# Antibody replacements against Campylobacter CutA

The target is the divalent-cation tolerance protein CutA from an unclassified Campylobacter.

Target sequence: MIVLSTTASKKEAKALGKLLLEKRLVTCVQRLKIKSMYRWENTLCKAKEYLLILKTTKENLNELESIVKANHSYEVPQFVALKADFISKEYKKWLEKECKSVKNSKKNKA

Starting antibody Fv, with heavy (HC) and light (LC) chains each numbered sequentially: VH: QVQLKESGPGLVQPSQTLSLTCTVSGFSLTEYFVNWVRQATGRGLEWMGGVFTIAFIDYNSALKSRLTITRDTSKSQVFLKMHSLQSEDTATYYCARLVRTNPKFGFTFDAWGQGTTVTVSS VL: DIQMTQSPASLSASLGETVTIECRASEDISNKLAWYQQKPGKSPQLLIYNAKKLHTGVPSRFSGSGSGTQYSLKINSLQSEDVASYFCQHSNNFPFTFGGGTKLELK

The two are predicted to dock like this:
Amino acid sequence: MIVLSTTASKKEAKALGKLLLEKRLVTCVQRLKIKSMYRWENTLCKAKEYLLILKTTKENLNELESIVKANHSYEVPQFVALKADFISKEYKKWLEKECKSVKNSKKNKA
Amino acid sequence: QVQLKESGPGLVQPSQTLSLTCTVSGFSLTEYFVNWVRQATGRGLEWMGGVFTIAFIDYNSALKSRLTITRDTSKSQVFLKMHSLQSEDTATYYCARLVRTNPKFGFTFDAWGQGTTVTVSS
Amino acid sequence: DIQMTQSPASLSASLGETVTIECRASEDISNKLAWYQQKPGKSPQLLIYNAKKLHTGVPSRFSGSGSGTQYSLKINSLQSEDVASYFCQHSNNFPFTFGGGTKLELK
């Protein structure tokens, strides 16, 4: 799974990315500086932001979304998950190995 | 019922450390951000900084080297500690609640404490 | 950092007059502008957010306008309780910055 999110600053993007890696909710975090335009209440808004590209497993999406929402300065943070139609075997093995197992997390919550 | 109240010493000497406490009621620090803003007598307002999330704290760059802001959400308290005080640090210090005004990034200060005046005398 | 420039720095007006205070940002802030009122000896209070929206409890004689880099606060039918300093503030990005203020007095 590829998850897209954005932050208002480089400092926030770094802090959020580090938190997600420490919790093993993602295997990889990539950051890009971007410019955004969006509509809000009949206004064309412009922003300088940082795009986060997160590499994770489908099983971790719910917890990942919860942690991103709880640790984000935006009221409605972007959280858009894309399914990979193809992923190379070795990359997939590494990605899955470095993400935590949701089955173990469910046992710990009980 | 939203209230913020600053407390701390009113008079400090140069080179000393300022310690202020903001105690809040009527809302949770887990739901709203509280930041510090100061105002020298007869002057404009200066944003100092605040804790935004557990992972993210930001400061005014001019103050960053001397300034630490922390919070205790269970005690409903936000703290300010600023080292190496000088006469230009004489001001009224406010804590103020931020509210989000945009789905992405946008904030205003919708509730302010009464302020605490700090004088740095030589 | 975005600089906020207010004008005028001070203003005298009579009861019942209409006054306008200007605020200019050094770059486009996409209507992410607030106005605060600070009465003598008191803390600031939010008047307007998102350039044009009145905060709860603010009299309708206050209004905000503008877009891009240019914004205005208008007070219709000035009342004695409107004697205060007024500040604009942007929240387009960090750091938040304030205008230098406008002191409003009665003639």

All structures and binding outcomes here are computed predictions rather than laboratory measurements.

1. Q: HC F56 rests against target K11 and E12, and LC N31 hydrogen-bonds to target T43. What does HC F56→L / LC N31→D do? A: It is predicted to diminish binding relative to the starting design. The mutant cannot be placed reliably on the target, so its contacts are unknown. Either the lost aromatic surface or the added negative charge could be responsible.

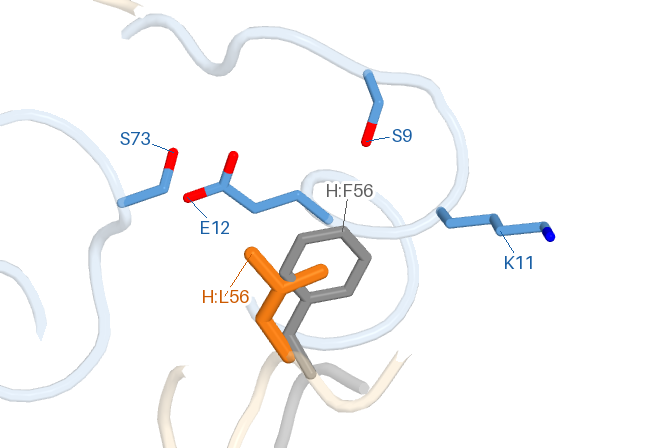
HC F56→L near target K11 and E12, with the old side chain gray, the new one orange and target residues blue. The close-ups each come from a single predicted structure, whose polar contacts are dashed; only those that persist from model to model count as bonds in the text.

2. Q: HC A55 grazes target A15 and N71, while HC F56 lies on target K11 and E12. How does HC A55→I / HC F56→Q fare? A: Predicted binding diminishes, and no dependable bound structure emerges. Both mutants so far remove the ring at HC 56, suggesting that its flat face suits the aliphatic stems of target K11 and E12, though neither isolates it.

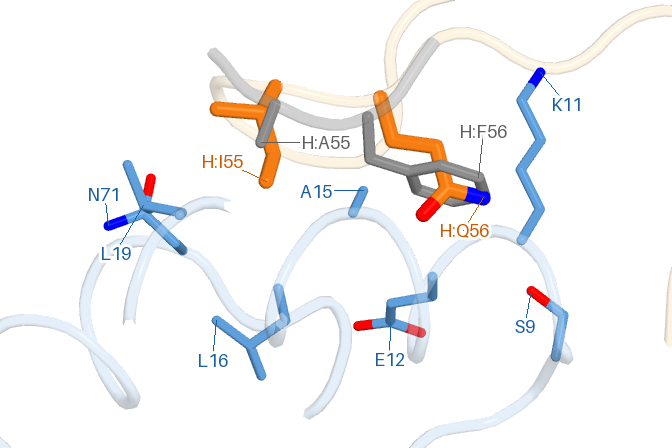
HC A55→I / HC F56→Q with target K11, E12, A15, L19 and N71.

3. Q: HC P103 packs against target W40 and V76 and shares backbone hydrogen bonds with target E75 and V76. HC F105 contacts target A8 and Y74, and LC N31 bonds to target T43. What follows from HC P103→Y / HC F105→Y / LC N31→L? A: The trio is predicted to diminish binding, so the start remains the running best. The mutant's placement is uncertain. Leucine cannot make a side-chain hydrogen bond, which may matter, but either tyrosine could also fit poorly.

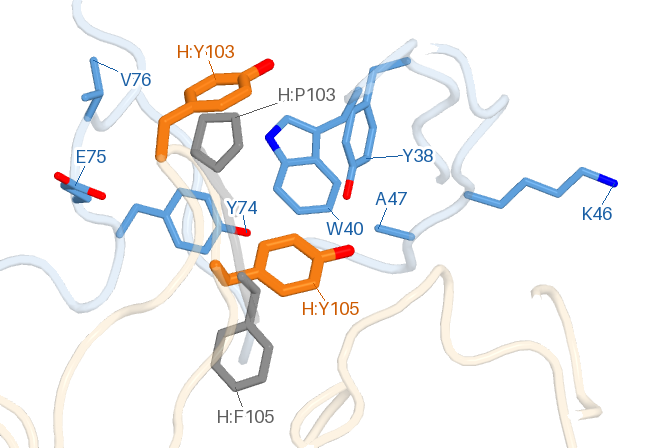
HC P103→Y / HC F105→Y with target W40, Y74, E75 and V76.

4. Q: HC I57 has no lasting target contact, HC R100 hydrogen-bonds to the target S73 backbone and leans on target E75, and LC N92 brushes target K46. What about HC I57→T / HC R100→P / LC N92→Y? A: This mutant is predicted to boost binding and becomes the running best. HC T57 stays clear of the target, HC P100 keeps only the E75 contact, and LC Y92 lies against target A47. LC E27 gains a salt bridge to target K48, and HC K104 and LC S30 gain packing with target E49 and K46 respectively, while HC F107 loosens from target S73. Proline may stiffen the loop as tyrosine extends the LC contact surface, but their contributions cannot be separated.

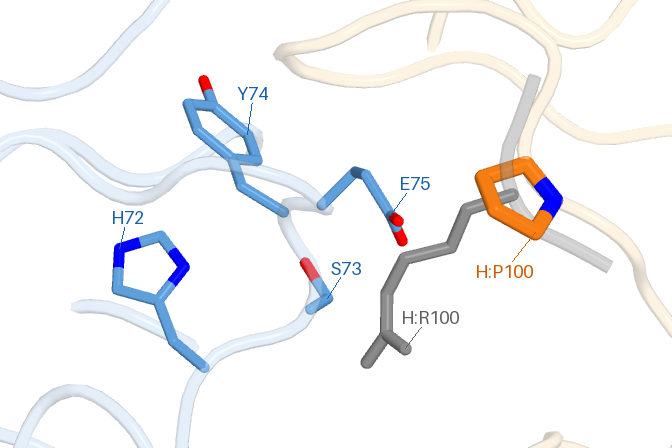
HC R100→P beside target H72, S73, Y74 and E75.

5. Q: HC F56 covers target K11 and E12, and HC P103 engages target W40, E75 and V76. What is the effect of HC F56→D / HC P103→V? A: Binding is predicted to diminish sharply, with no trustworthy arrangement of the complex. Aspartate would put a negative charge near target E12, and valine gives up proline's backbone constraint. Either could unsettle the interface.

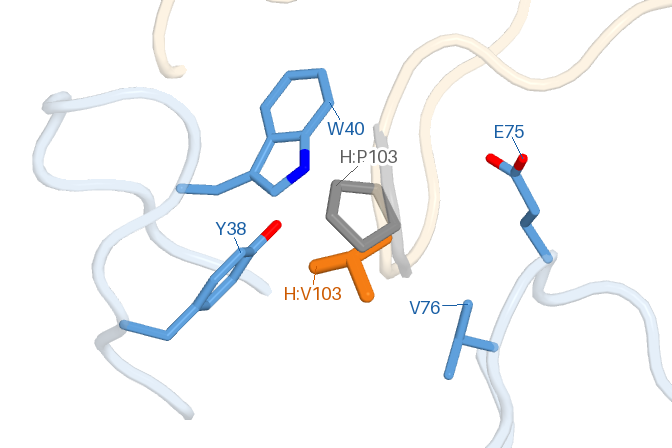
HC P103→V with target Y38, W40, E75 and V76.

6. Q: HC P103 sits against target W40 and V76, while LC F94 only skims target S9. How does HC P103→F / LC F94→L compare? A: Predicted binding is essentially unchanged, and the mutant is not kept. HC F103 preserves the packing and the backbone bonds to target E75 and V76, and also reaches target Y38. LC L94 makes no steady contact. Proline thus seems dispensable at HC 103 if the backbone pairing survives.

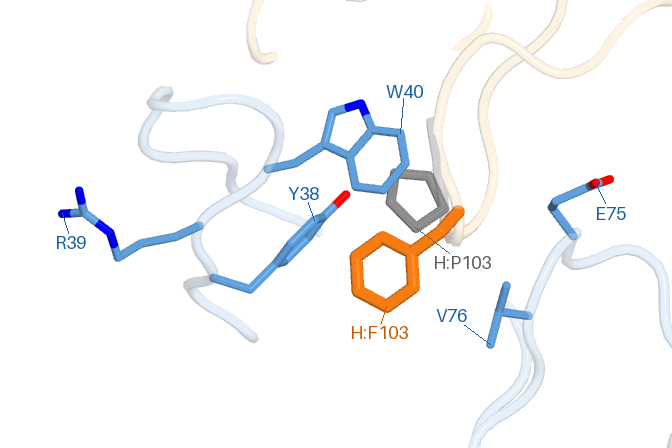
HC P103→F with target Y38, W40, E75 and V76.

7. Q: LC S30 touches target K46 and hydrogen-bonds to its backbone, and LC Y92 rests on target A47. What happens with LC S30→K / LC Y92→S? A: The pair is predicted to diminish binding greatly, leaving the contacts unresolved. A long, positive lysine may sit badly near target K46 and K48, and serine offers much less packing surface than tyrosine.

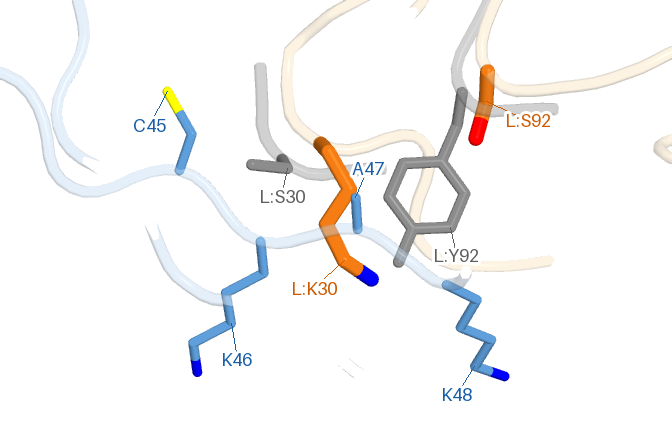
LC S30→K / LC Y92→S along target C45, K46, A47 and K48.

8. Q: HC N102 hydrogen-bonds to target Y38. HC K104 lies against target Y38 and Y74 and forms a salt bridge with target E49, and LC Y92 contacts target A47. Where does HC N102→I / HC K104→N / LC Y92→P lead? A: Modelled binding diminishes steeply, and the antibody finds no convincing position. These replacements remove a hydrogen-bonding amide, a positive charge and an aromatic ring at once, so any of them might account for the loss.

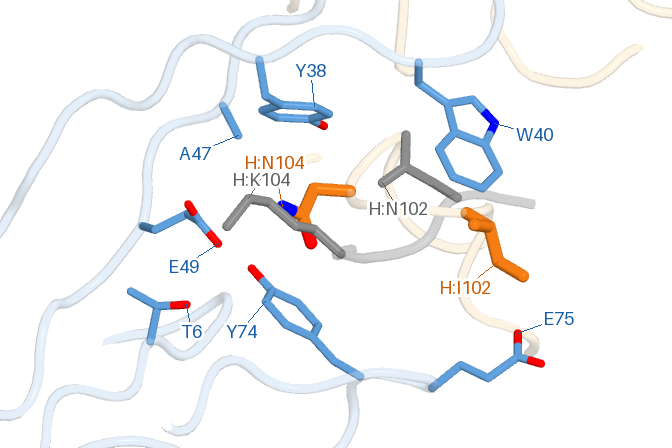
HC N102→I / HC K104→N with target Y38, W40, E49 and Y74.

9. Q: HC F33 contacts target S73, HC I54 just reaches target N71, and LC Y92 meets target A47. What does HC F33→W / HC I54→P / LC Y92→F do? A: It leaves predicted binding about level, and the running best stands. HC W33 still meets target S73, HC P54 grazes target A70 and N71, and LC F92 spreads over target K46, A47 and K48. Exchanging one ring for another probably preserves the packing, and the hydroxyl of LC Y92 appears inessential.

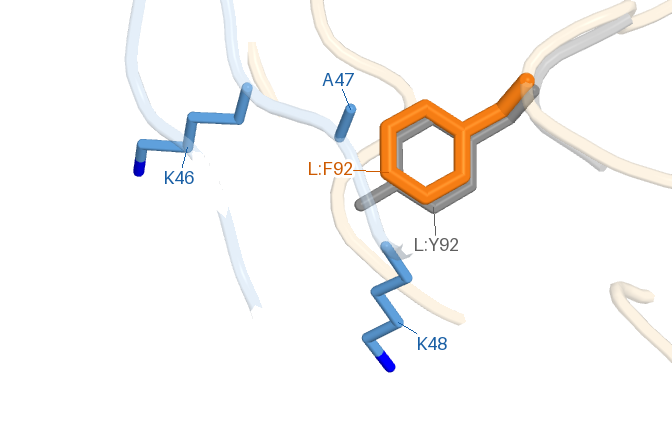
LC Y92→F beside target K46, A47 and K48.

10. Q: HC A55 now packs against target A15 and L19, and HC D58 forms a salt bridge with target K11. How does HC A55→V / HC D58→E fare? A: The pair is predicted to boost binding and is carried forward. Both residues keep their partners, and the HC T57 backbone gains a hydrogen bond to target K11. Valine may fill this hydrophobic patch of helix better, while the longer glutamate may hold the lysine more favorably.

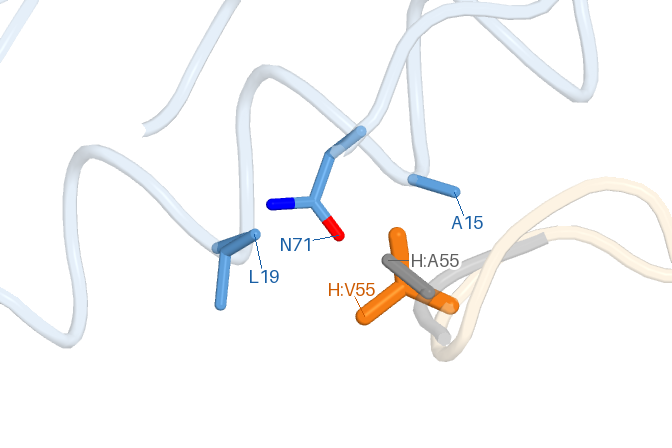
HC A55→V with target A15, L19 and N71.

11. Q: HC F33 rests on target S73, which HC F107 only brushes, and HC F105 contacts target A8 and Y74. What comes of HC F33→R / HC F105→Q / HC F107→Y? A: A boost in binding is predicted, making this the running best. HC R33 keeps the packing, and both it and HC Y107 hydrogen-bond to the target S73 backbone. HC Q105 retains only target A8. Elsewhere, HC T53 reaches target S73, LC F94 settles on target S9, and LC K32 bonds to the target K46 backbone. The backbone at target S73 plausibly prefers hydrogen-bond donors to plain rings, although no replacement is tested alone.

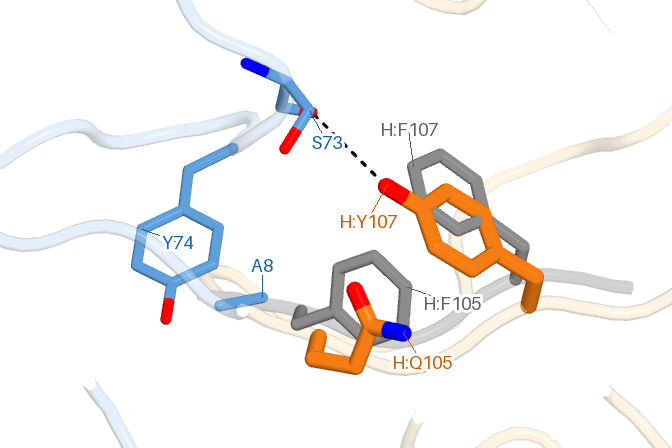
HC F105→Q / HC F107→Y with target A8, S73 and Y74.

12. Q: The HC T57 backbone bonds to target K11, HC N102 bonds to target Y38, and LC Y92 covers target A47. What is expected of HC T57→E / HC N102→E / LC Y92→D? A: The mutant is predicted to diminish binding. HC E57 adds a salt bridge to target K11, HC E102 adds packing with target W40, and HC Q105 gains bonds to target K48 and Y74. However, LC D92 merely grazes target K46, and LC K32 loses its bond to target Y38. Those losses, or the cost of stripping water from three carboxylates, may outweigh the additions.

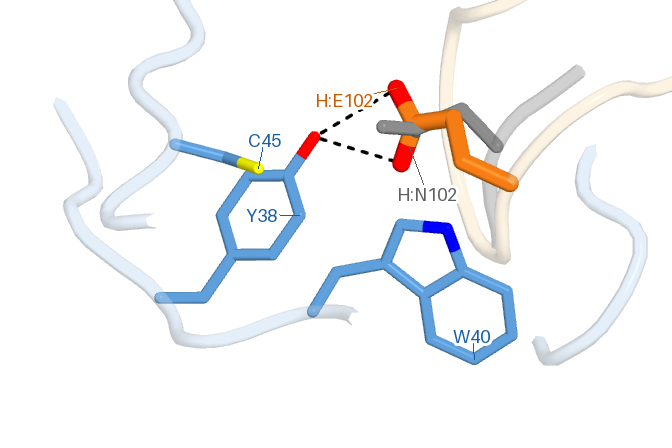
HC N102→E with target Y38, W40 and C45.

13. Q: HC R33 hydrogen-bonds to the target S73 backbone, the HC T57 backbone to target K11, and HC N102 to target Y38. What about HC R33→F / HC T57→Y / HC N102→Y? A: Computed binding diminishes markedly. HC Y57 keeps its backbone bond, but HC F33 has no stable contact and HC Y102 leaves target Y38 for E75 and V76. The salt bridge from LC E27 to target K48 also disappears. Losing these polar anchors probably costs more than the new packing returns.

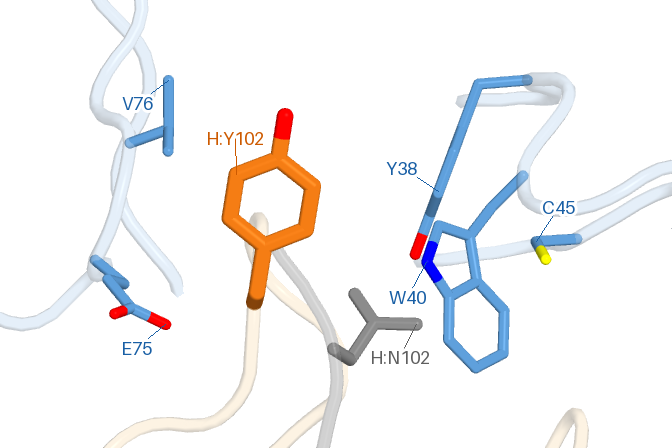
HC N102→Y with target Y38, W40, E75 and V76.

14. Q: HC Q105 touches target A8, LC Y92 target A47, and LC F94 target S9. How does HC Q105→R / LC Y92→I / LC F94→L compare? A: It is predicted to diminish binding severely and gives no reliable complex. Leucine at LC 94 is tolerated in mutant 6, albeit in another background. Suspicion therefore falls more on the bulky, charged arginine or the missing ring at LC 92.

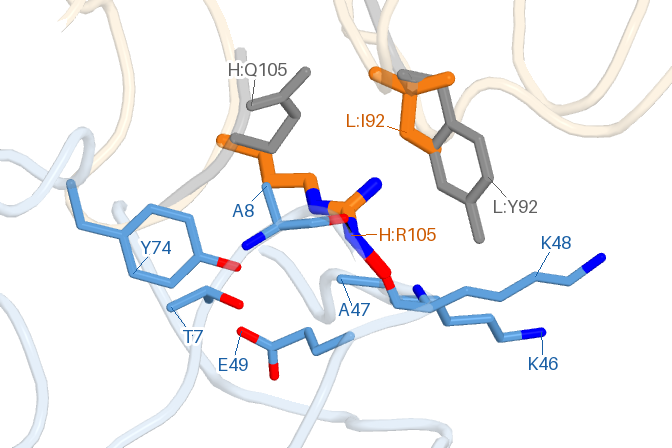
HC Q105→R / LC Y92→I with target A8, K46, A47, K48 and Y74.

15. Q: HC P100 lies on target E75, HC T101 skims target W40, and HC K104 contacts target Y38, E49 and Y74. What follows from HC P100→R / HC T101→N / HC K104→R? A: Binding is predicted to diminish by a wide margin. HC R100 bonds to the target S73 backbone, the HC N101 backbone bonds to target W40, and HC R104 keeps the salt bridge to target E49 but not the packing against it. Other contacts shift both ways, with LC K32 losing target Y38. The contacts do not readily explain so large a drop.

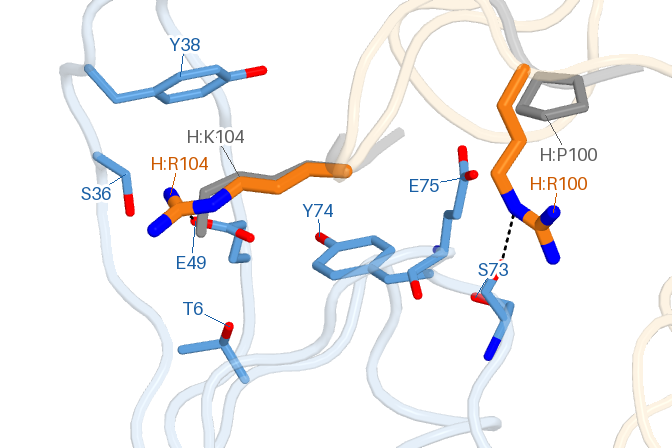
HC P100→R / HC K104→R with target Y38, E49, S73, Y74 and E75.

16. Q: HC T53 nestles against target N71, H72 and S73, LC E27 pairs with target K48, and LC Y92 rests on target A47. What does HC T53→Y / LC E27→Q / LC Y92→D do? A: Predicted binding diminishes greatly, and the bound position becomes uncertain. Tyrosine may be too large for the threonine's niche, while the LC gives up both a salt-bridging charge and a ring.

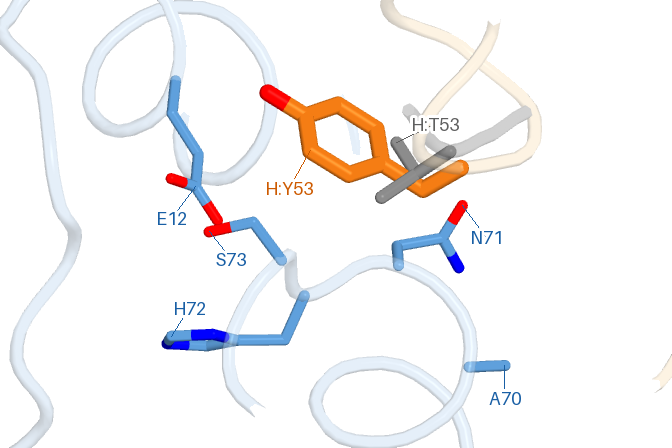
HC T53→Y with target N71, H72 and S73.

17. Q: HC E58 and HC K104 form salt bridges with target K11 and E49 respectively, and LC S30 bonds to the target K46 backbone. What happens with HC E58→D / HC K104→S / LC S30→H? A: Together they are predicted to diminish binding strongly, with no dependable structure to inspect. Aspartate at HC 58 reaches target K11 in earlier designs, so the lost lysine or the bulkier histidine seems the likelier cause.

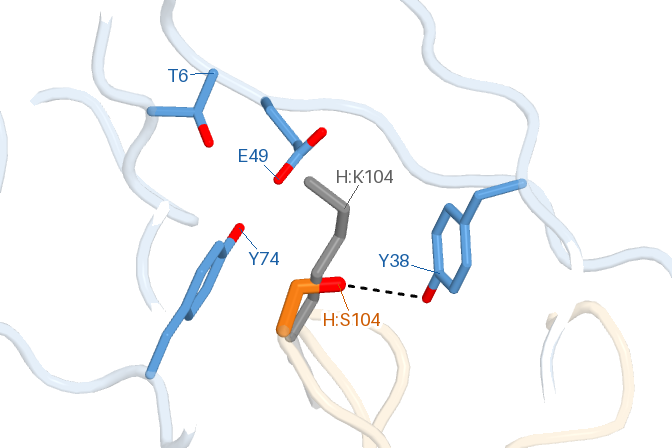
HC K104→S with target T6, Y38, E49 and Y74.

18. Q: LC F94 lies against target S9. What is the effect of LC F94→Y? A: This single replacement is predicted to boost binding and is kept. LC Y94 still packs against target S9, so its contacts do not explain the gain. A hydroxyl may simply suit the polar surroundings of this target loop.

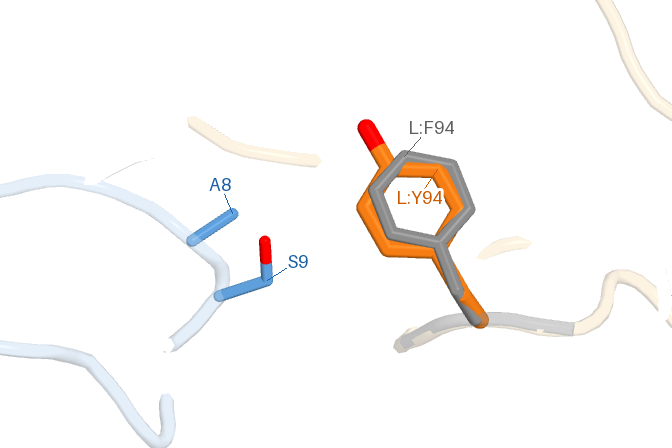
LC F94→Y beside target A8 and S9.

The overall best is mutant 18, which carries HC F33→R / A55→V / I57→T / D58→E / R100→P / F105→Q / F107→Y and LC N92→Y / F94→Y. It is predicted to bind far better than the start, with moderate confidence in the modelled interface.

Final sequence: VH: QVQLKESGPGLVQPSQTLSLTCTVSGFSLTEYRVNWVRQATGRGLEWMGGVFTIVFTEYNSALKSRLTITRDTSKSQVFLKMHSLQSEDTATYYCARLVPTNPKQGYTFDAWGQGTTVTVSS VL: DIQMTQSPASLSASLGETVTIECRASEDISNKLAWYQQKPGKSPQLLIYNAKKLHTGVPSRFSGSGSGTQYSLKINSLQSEDVASYFCQHSYNYPFTFGGGTKLELK

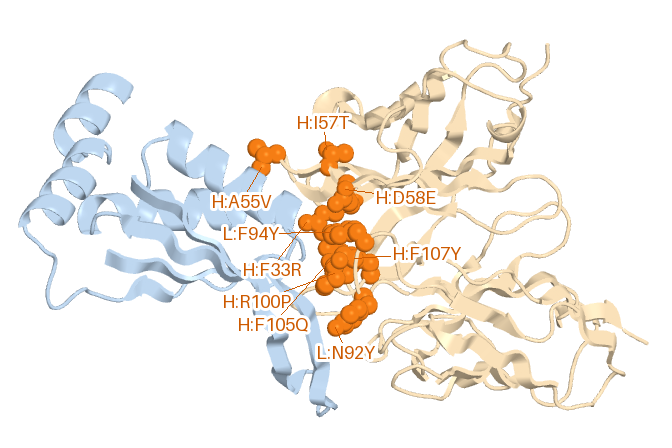
The final complex, with the target pale blue, the binder pale orange and side chains that differ from the start as orange spheres.

For this target, the predictions favor an HC loop that meets target Y38, W40, E49 and Y74 to V76. That means a hydrogen-bonding asparagine at HC 102, proline or phenylalanine with intact backbone pairing at HC 103, and lysine at HC 104, flanked by HC P100 and Q105. Near target S73 they favor a compact HC T53 and a donor such as HC R33; the bond from HC Y107 is not among the final contacts. Along the target helix from K11 to L19, they favor a small hydrophobic residue at HC 55, a ring at HC 56 and an acid at HC 58.

On the LC, the predictions favor an acid at 27, serine at 30 and an aromatic residue at 92, facing target K46 to K48. Tyrosine at LC 94 is the only replacement tested alone, so the other preferences are inferred from combinations. The predictions disfavor removing the rings at HC 56 or LC 92, replacing HC K104, enlarging HC T53 or LC S30, and gaining new contacts at the expense of hydrogen bonds to target Y38.